# Antibody recognition of an acidic surface on a Toprim domain

A loop glutamate, set just after a pair of phenylalanines, marks the surface considered here on a Toprim domain-containing protein from Planococcaceae.

Target sequence: MHAVLVVEGKTDARAVRRVVHSNVAILQTYGTMSEYDIEQLLEPYESEPLFTMFDRDRTGDRLRAQCDALFFEAVHLVPPEPNVEVAETPPDVLRLIVAPYYALRKKDWL

Starting antibody Fv: VH: EVQLVESGGGLVQPGGSLRLSCAASGFDIRFRFMHWVRQAPGKGLEWVASINAVGGKIYYADSVKGRFTISADTSKNTAYLQMNSLRAEDTAVYYCARIKFRGPFLYWGQGTLVTVSS VL: DIQMTQSPSSLSASVGDRVTITCRASQSISDYLAWYQQKPGKAPKLLIYSTSNLHSGVPSRFSGSRSGTDFTLTISSLQPEDFATYYCQQSYGGIATFGQGTKVEIK

Predicted complex (target, then binder):
Amino acid sequence: MHAVLVVEGKTDARAVRRVVHSNVAILQTYGTMSEYDIEQLLEPYESEPLFTMFDRDRTGDRLRAQCDALFFEAVHLVPPEPNVEVAETPPDVLRLIVAPYYALRKKDWL
Amino acid sequence: EVQLVESGGGLVQPGGSLRLSCAASGFDIRFRFMHWVRQAPGKGLEWVASINAVGGKIYYADSVKGRFTISADTSKNTAYLQMNSLRAEDTAVYYCARIKFRGPFLYWGQGTLVTVSS
Amino acid sequence: DIQMTQSPSSLSASVGDRVTITCRASQSISDYLAWYQQKPGKAPKLLIYSTSNLHSGVPSRFSGSRSGTDFTLTISSLQPEDFATYYCQQSYGGIATFGQGTKVEIK
Repeated sequence: MHAVLVVEGKTDARAVRRVVHSNVAILQTYGTMSEYDIEQLLEPYESEPLFTMFDRDRTGDRLRAQCDALFFEAVHLVPPEPNVEVAETPPDVLRLIVAPYYALRKKDWL
Repeated sequence: EVQLVESGGGLVQPGGSLRLSCAASGFDIRFRFMHWVRQAPGKGLEWVASINAVGGKIYYADSVKGRFTISADTSKNTAYLQMNSLRAEDTAVYYCARIKFRGPFLYWGQGTLVTVSS
Repeated sequence: DIQMTQSPSSLSASVGDRVTITCRASQSISDYLAWYQQKPGKAPKLLIYSTSNLHSGVPSRFSGSRSGTDFTLTISSLQPEDFATYYCQQSYGGIATFGQGTKVEIK
């Protein structure tokens, strides 16, 4: 298991799946999960590197703050401007976001 | 399993220096805050410093700012505390610690004793 | 800077007594408070995290609660092995702050 990457929904998960190593666990929070539910979701991955990728908008900001309250060590990856939604961000932009992190990137990118 | 092992403690004169090491196993320190917490003989716990290498976040207690430097060598999975300009009040057992979720220190090393005395 | 004010600094109680230790945070820390037990010569052990969640293996006589910024550790029936010093710790963000500690002694 390389890492855990938390996204908001199914379309985000499909988008990031194409750009991260196959051993990365991609988990969906769904916007209505309680803090308890998120904690339970992440408990099996307590010692793995934790990343998030949420939209660049108010909802994404709230999700990042919620994750910070629970997991201070999460690394937040945010679509660079002008992109807003993770699901709509071009794959080559998503690759650039994850490339610095060995725990996320596919090995043959180097 | 997570393990933390401190080393580098000893006897040092006031004004001297020591470097403490915390060798970690069971996780990658790159993605976790590493913490130093100290306890003077007969006294309470005092947080000293924290580092998160990926985020570039480093924090110090006011009592050690300017004198102590926390660092990490991610290739050795080891955190360090460089202690300079040591004072008698720095005498303590120094623990390396890592949090679990929500910030409790679940993982502690055995501690290493630093004695600052003339 | 979040300050944790813990009281009392020490107490004496008999086996079977109900013991209450309090910590007050100088500002809101939500539920991000932990309780530790420490015996002489040993590293602290986690008892309770997130205000009220018992860490695995901790006896059910230990409990935690919150009212606003006031946090309470309760031992419902003190046992001889509960002789120790207890610390609260706020776990909000990357900076940790401990209470001053409460030494629990048996009469």

That glutamate is E73. Numbering is sequential along each chain, and binder residues are marked heavy or light, while unmarked residues belong to the target. However plausible, the structures and binding effects described are computed, not measured. The starting design has no reliably predicted pose.

## The E73 loop and neighbouring helices

Mutant 1 changes N to Y at heavy position 52 and Y to I at light position 32, neither with assignable starting contacts. Under this mutant, interaction with the target is predicted to be strongly favoured, and both mutations are kept. Heavy Y52 lies against E73 and hydrogen-bonds to its backbone, while light I32 makes no lasting contact. The new ring probably helps seat the loop, although its effect is not isolated.

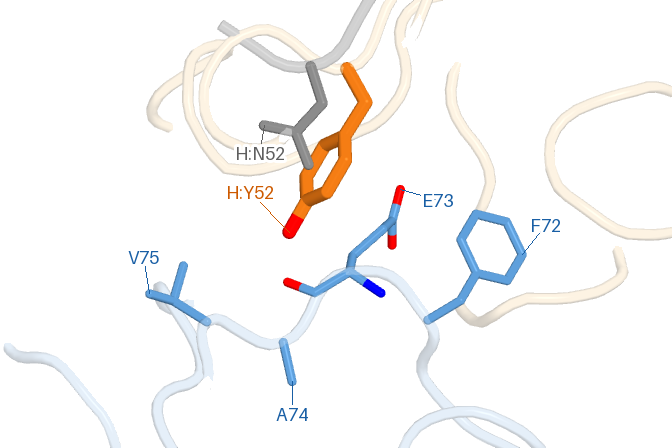
N to Y at heavy position 52 is shown near E73, with the old side chain gray, the new orange and target residues blue. Only one of the repeated predictions is pictured each time, with dashes for its possible hydrogen bonds; only those that persist from model to model count as bonds in the text.

Mutant 2 changes G to R at heavy positions 55 and 103, both lacking steady contacts. Relative to the best design so far, this makes the modelled interaction neither clearly stronger nor weaker, and the glycines stay. Heavy R55 pairs with D68 and hydrogen-bonds to the A74 backbone, while heavy R103 pairs with E43. The cost of desolvating and ordering the arginines may cancel these gains.

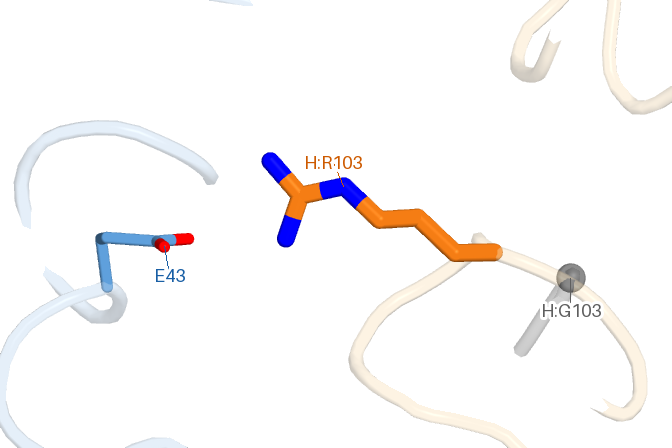
G to R at heavy position 103 is shown with E43.

Mutant 3 changes R to Q at heavy position 98, I to V at 99 and F to I at 101. Heavy R98 bonds with E46 and S47, heavy I99 touches E73, and heavy F101 rests against E43, E46 and F71. Adding these mutations should make binding much weaker. No reliable pose remains, plausibly because charge pairing and nonpolar bulk are lost together.

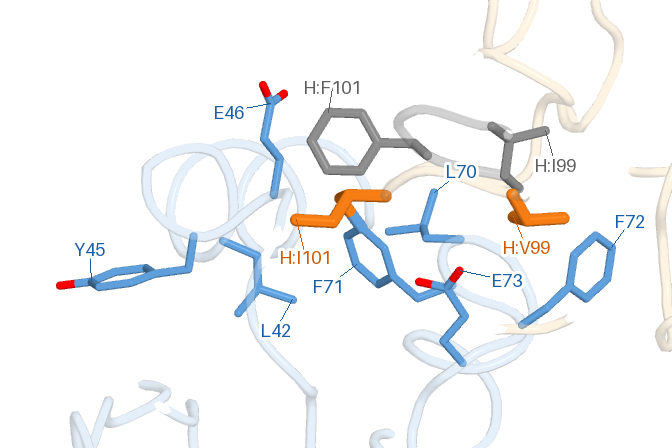
I to V at heavy position 99 and F to I at 101 appear with E46, F71 and E73.

Mutant 4 changes K to Y at heavy position 100 and R to Y at 102. The lysine pairs with E43 and touches E46, and the arginine lies against L70. Per the model, binding moves sharply downward from the best design so far. The pose becomes uncertain, suggesting that this acidic surface prefers a positively charged CDR-H3.

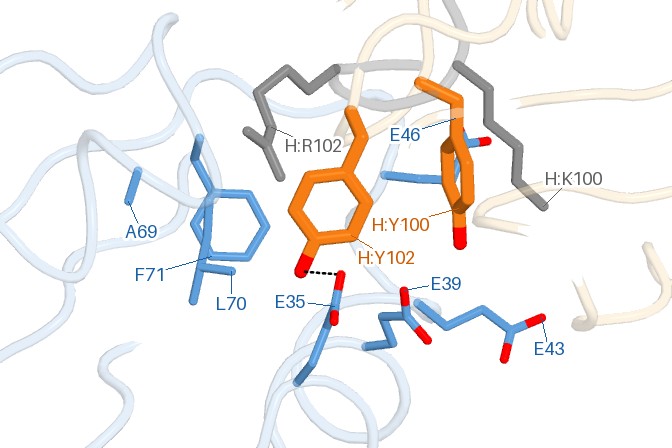
K to Y at heavy position 100 and R to Y at 102 appear with E43, E46 and L70.

## CDR-H1 and the surrounding contacts

Mutant 5 changes D to V at heavy position 28, which hydrogen-bonds to Y102, and G to H at light position 94, which has no steady partner. Under this mutant, interaction is expected to be strongly disfavoured. The binder has no dependable placement. Valine cannot keep the side-chain hydrogen bond, though losing the glycine may also strain CDR-L3.

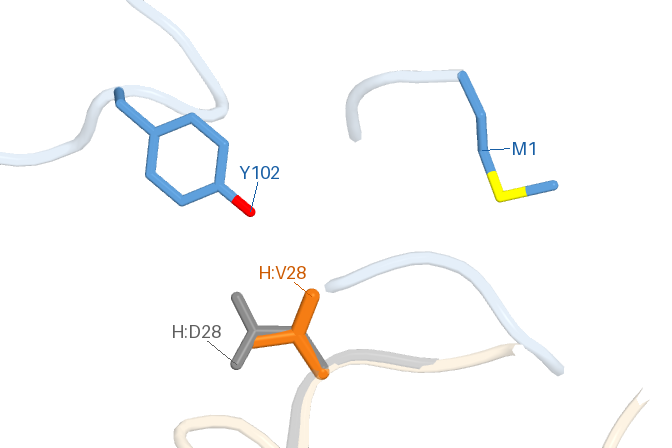
D to V at heavy position 28 is shown with M1 and Y102.

Mutant 6 changes F to V at heavy position 33, which touches F72 and E73, and Y to N at heavy position 52, which also holds E73. Relative to the best design so far, this makes the predicted interaction much weaker. No settled pose survives, perhaps because both rings supporting the loop are gone.

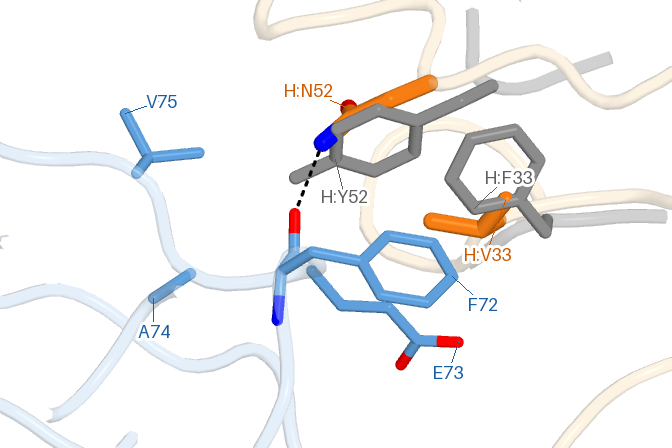
F to V at heavy position 33 and Y to N at 52 appear with F72 and E73.

Mutant 7 changes F to Y at heavy position 31, R to M at 32 and Y to K at 107. Heavy F31 sits among P49, F51, V75 and Y102; heavy R32 bonds with the E73 carboxylate and the E46 and E48 backbones; heavy Y107 hydrogen-bonds to E46. These mutations should make binding far weaker. The pose is unresolved, and a hydroxyl in a nonpolar pocket or the loss of arginine's bonds could be responsible.

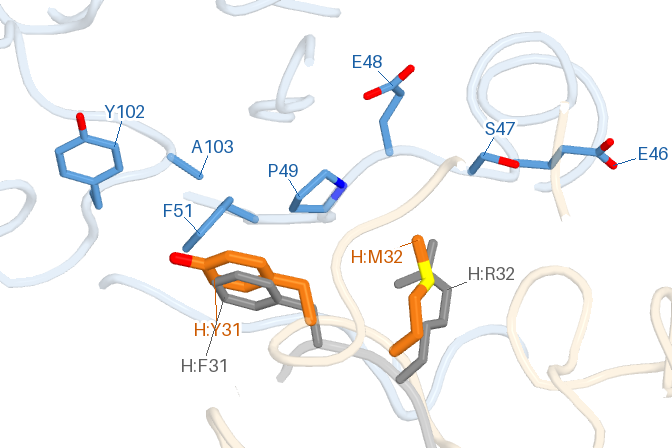
F to Y at heavy position 31 and R to M at 32 appear with E46, P49, F51 and Y102.

Mutant 8 changes only F to Y at heavy position 33, which lies against F72 and E73 and bonds to E73 through its own backbone. Per the model, binding moves steeply downward. The tyrosine keeps the same contacts, so they do not explain the loss.

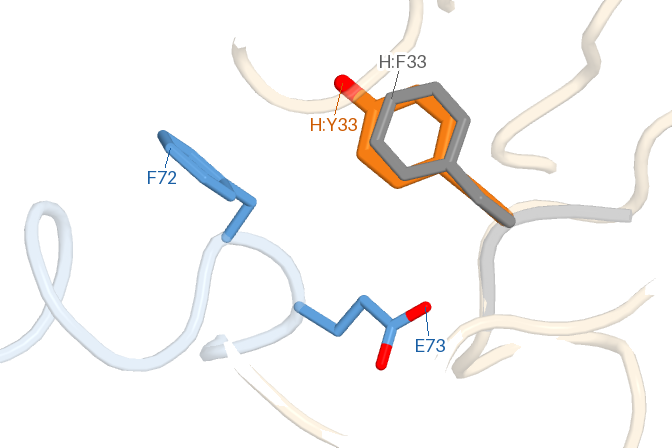
F to Y at heavy position 33 is shown with F72 and E73.

Mutant 9 changes R to Y at heavy position 30, which grazes Y102, and I to Y at light position 32, which has no stable contact. Under this mutant, interaction is predicted to be favoured, and both mutations carry forward. The restored light Y32 hydrogen-bonds to E35, while heavy Y30 finds no steady partner. Heavy F31 gains A103, and heavy R32 trades its E48 backbone bond for an E46 salt bridge, so part of the benefit may be indirect.

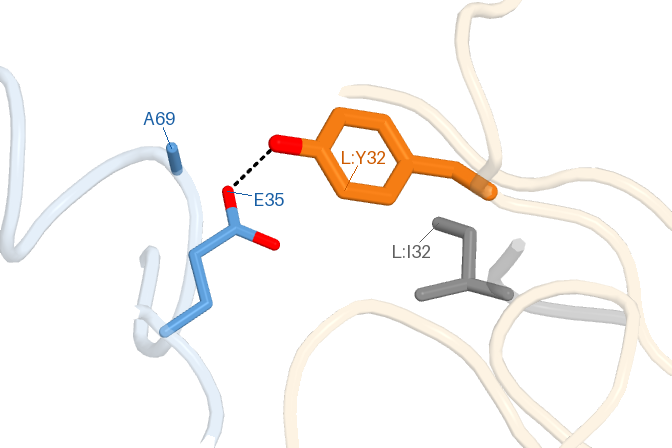
I to Y at light position 32 is shown with E35 and A69.

## CDR-H2, CDR-H3 and the glutamate cluster

Mutant 10 changes G to A at heavy position 26, which brushes S47, and R to I at heavy position 98, which bonds with E46 and S47. Relative to the best design so far, this makes the computed interaction much weaker. As in mutant 3, the pose is lost along with heavy R98, which implicates its charge without isolating it.

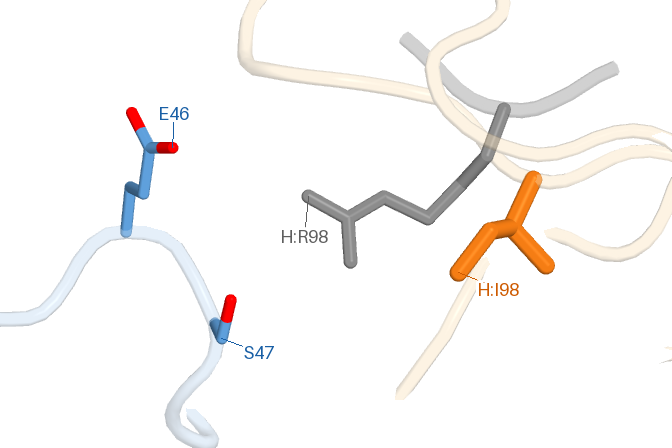
R to I at heavy position 98 is shown with E46 and S47.

Mutant 11 changes V to T at heavy position 54, I to T at heavy position 99 and Y to K at light position 49. The valine touches V75, the isoleucine meets F72 and E73, and the framework tyrosine skims E39. Adding these mutations should weaken binding greatly. No convincing pose emerges, possibly because threonines suit the nonpolar contacts less well.

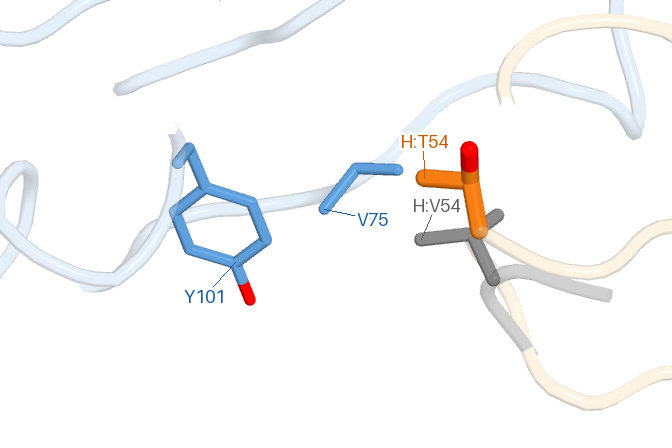
V to T at heavy position 54 is shown with V75 and Y101.

Mutant 12 repeats G to R at heavy positions 55 and 103, the first still unpartnered and the second now grazing F72. Per the model, binding moves far downward. Heavy R55 again reaches D68 and A74, and heavy R103 pairs with E43 and E46. However, heavy R32 loses its salt bridge to E46, heavy R102 its bridge to E35, and heavy R98 its bond to S47. The added charges seem to disrupt established pairings in this background.

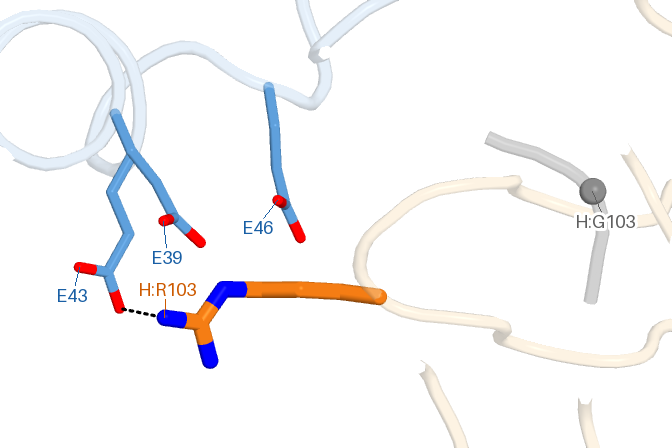
G to R at heavy position 103 appears with E39, E43 and E46, the old binder overlaid on the new pose.

Mutant 13 changes F to Y at heavy position 33, Y to M at 52 and G to R at 55. Both old rings hold the E73 loop, while the glycine has no steady contact. Under this mutant, interaction is expected to be favoured, and all three mutations are kept. Heavy Y33 preserves its predecessor's contacts, heavy M52 lies against E73, heavy R55 hydrogen-bonds to the F72 and A74 backbones, and heavy Y30 reaches Y102. Since heavy Y33 alone fares badly, context appears to matter: flexible methionine may make room for the tyrosine and arginine.

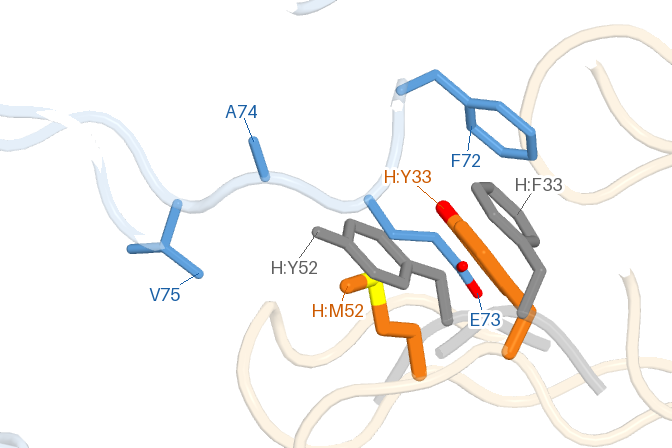
F to Y at heavy position 33 and Y to M at 52 appear with F72, E73 and A74.

Mutant 14 changes K to Y at heavy position 100, the partner of E43 and E46, and G to R at heavy position 103, which brushes F72. Relative to the best design so far, this makes the predicted interaction weaker. Both new side chains bond with E46, while heavy R32 and heavy R98 lose their salt bridges to it, suggesting competition for the carboxylate.

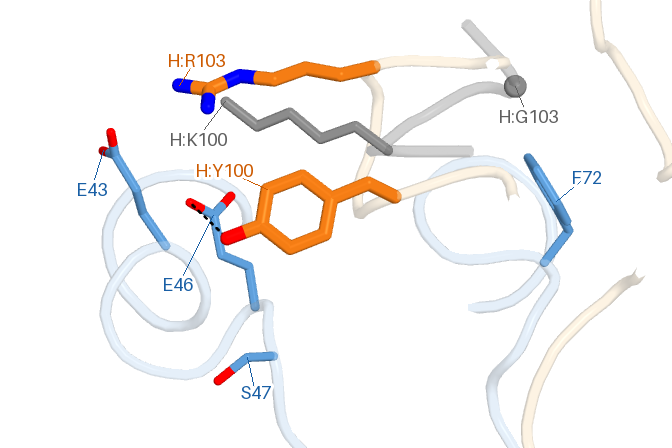
K to Y at heavy position 100 and G to R at 103 appear with E43 and E46.

Mutant 15 combines those same mutations with I to T at heavy position 99, which rests against F72 and E73. Adding the three should make binding weaker. Heavy T99 hydrogen-bonds to E73 and heavy Y100 to E43, and heavy R103 pairs with E39. These bonds apparently fail to repay the loss of the lysine's salt bridge and of the heavy R55 bond to F72.

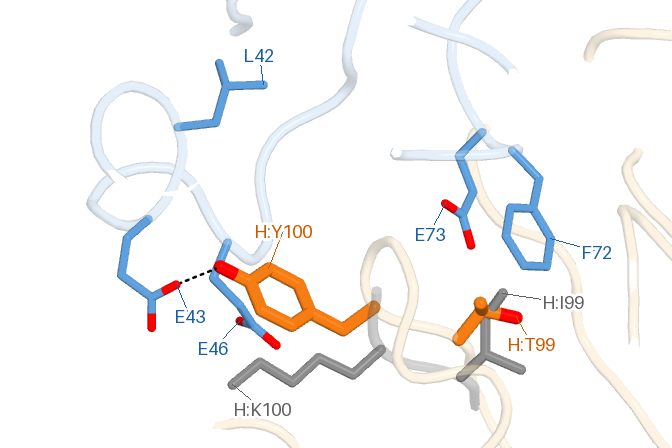
I to T at heavy position 99 and K to Y at 100 appear with E43, F72 and E73.

## The rim near Y101 and Y102

Mutant 16 changes V to L at heavy position 54, which touches V75 and Y101. Per the model, binding moves upward, and the leucine is kept. It contacts Y101 but no longer V75, while heavy R32 gains F71, heavy R55 the E73 backbone, and heavy F101 gains L42. The longer nonpolar side chain may let the wider interface settle more closely.

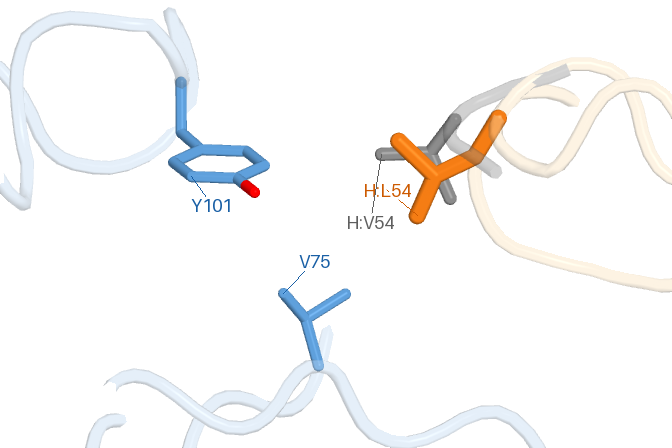
V to L at heavy position 54 is shown with V75 and Y101.

Mutant 17 changes D to F at heavy position 28 and Y to R at light position 49, which hydrogen-bond to Y102 and E39, respectively. Under this mutant, interaction is predicted to be strongly disfavoured. Heavy F28 meets P49 and light R49 pairs with E39, but heavy positions 28, 30 and 31 all release Y102, which probably outweighs the gains.

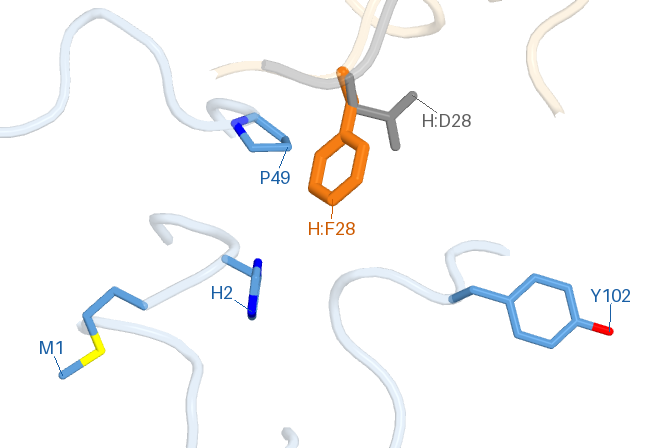
D to F at heavy position 28 is shown with P49 and Y102.

## The whole interface

The best design overall is mutant 16: VH: EVQLVESGGGLVQPGGSLRLSCAASGFDIYFRYMHWVRQAPGKGLEWVASIMALRGKIYYADSVKGRFTISADTSKNTAYLQMNSLRAEDTAVYYCARIKFRGPFLYWGQGTLVTVSS VL: DIQMTQSPSSLSASVGDRVTITCRASQSISDYLAWYQQKPGKAPKLLIYSTSNLHSGVPSRFSGSRSGTDFTLTISSLQPEDFATYYCQQSYGGIATFGQGTKVEIK

It has a confident modelled pose and is predicted to bind far better than the start, from which it differs only by heavy Y30, Y33, M52, L54 and R55.

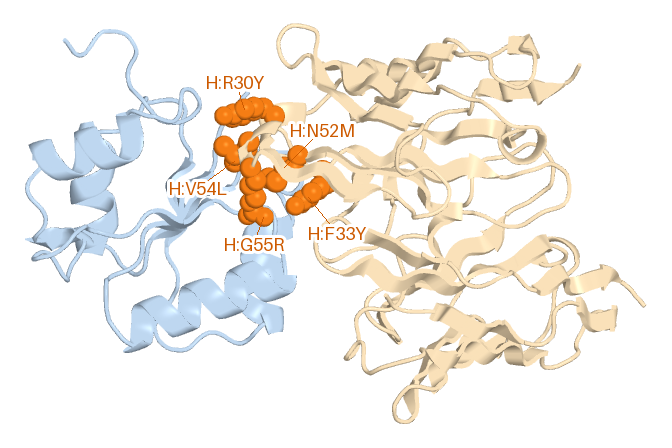
The final complex shows the target in pale blue and the binder in pale orange, with side chains changed from the start as orange spheres.

The predictions favour well-placed positive charges: heavy R32 at E46 and E73, heavy R98 at E46, heavy K100 at E43 and heavy R102 at E35. They favour nonpolar bulk alongside, with heavy F31 at P49 and F51, heavy I99 at F72, heavy F101 among L42, L70 and F71, and heavy L54 at Y101. The E73 loop is best held by heavy Y33, M52 and R55 as a set, and Y102 by a hydrogen-bond acceptor such as heavy D28.

Most of these preferences rest on combined mutations. With that caution, the predictions argue against stripping charge or bulk from CDR-H3, crowding the glutamates with arginine at heavy position 103, making heavy position 28 nonpolar, or introducing heavy Y33 alone.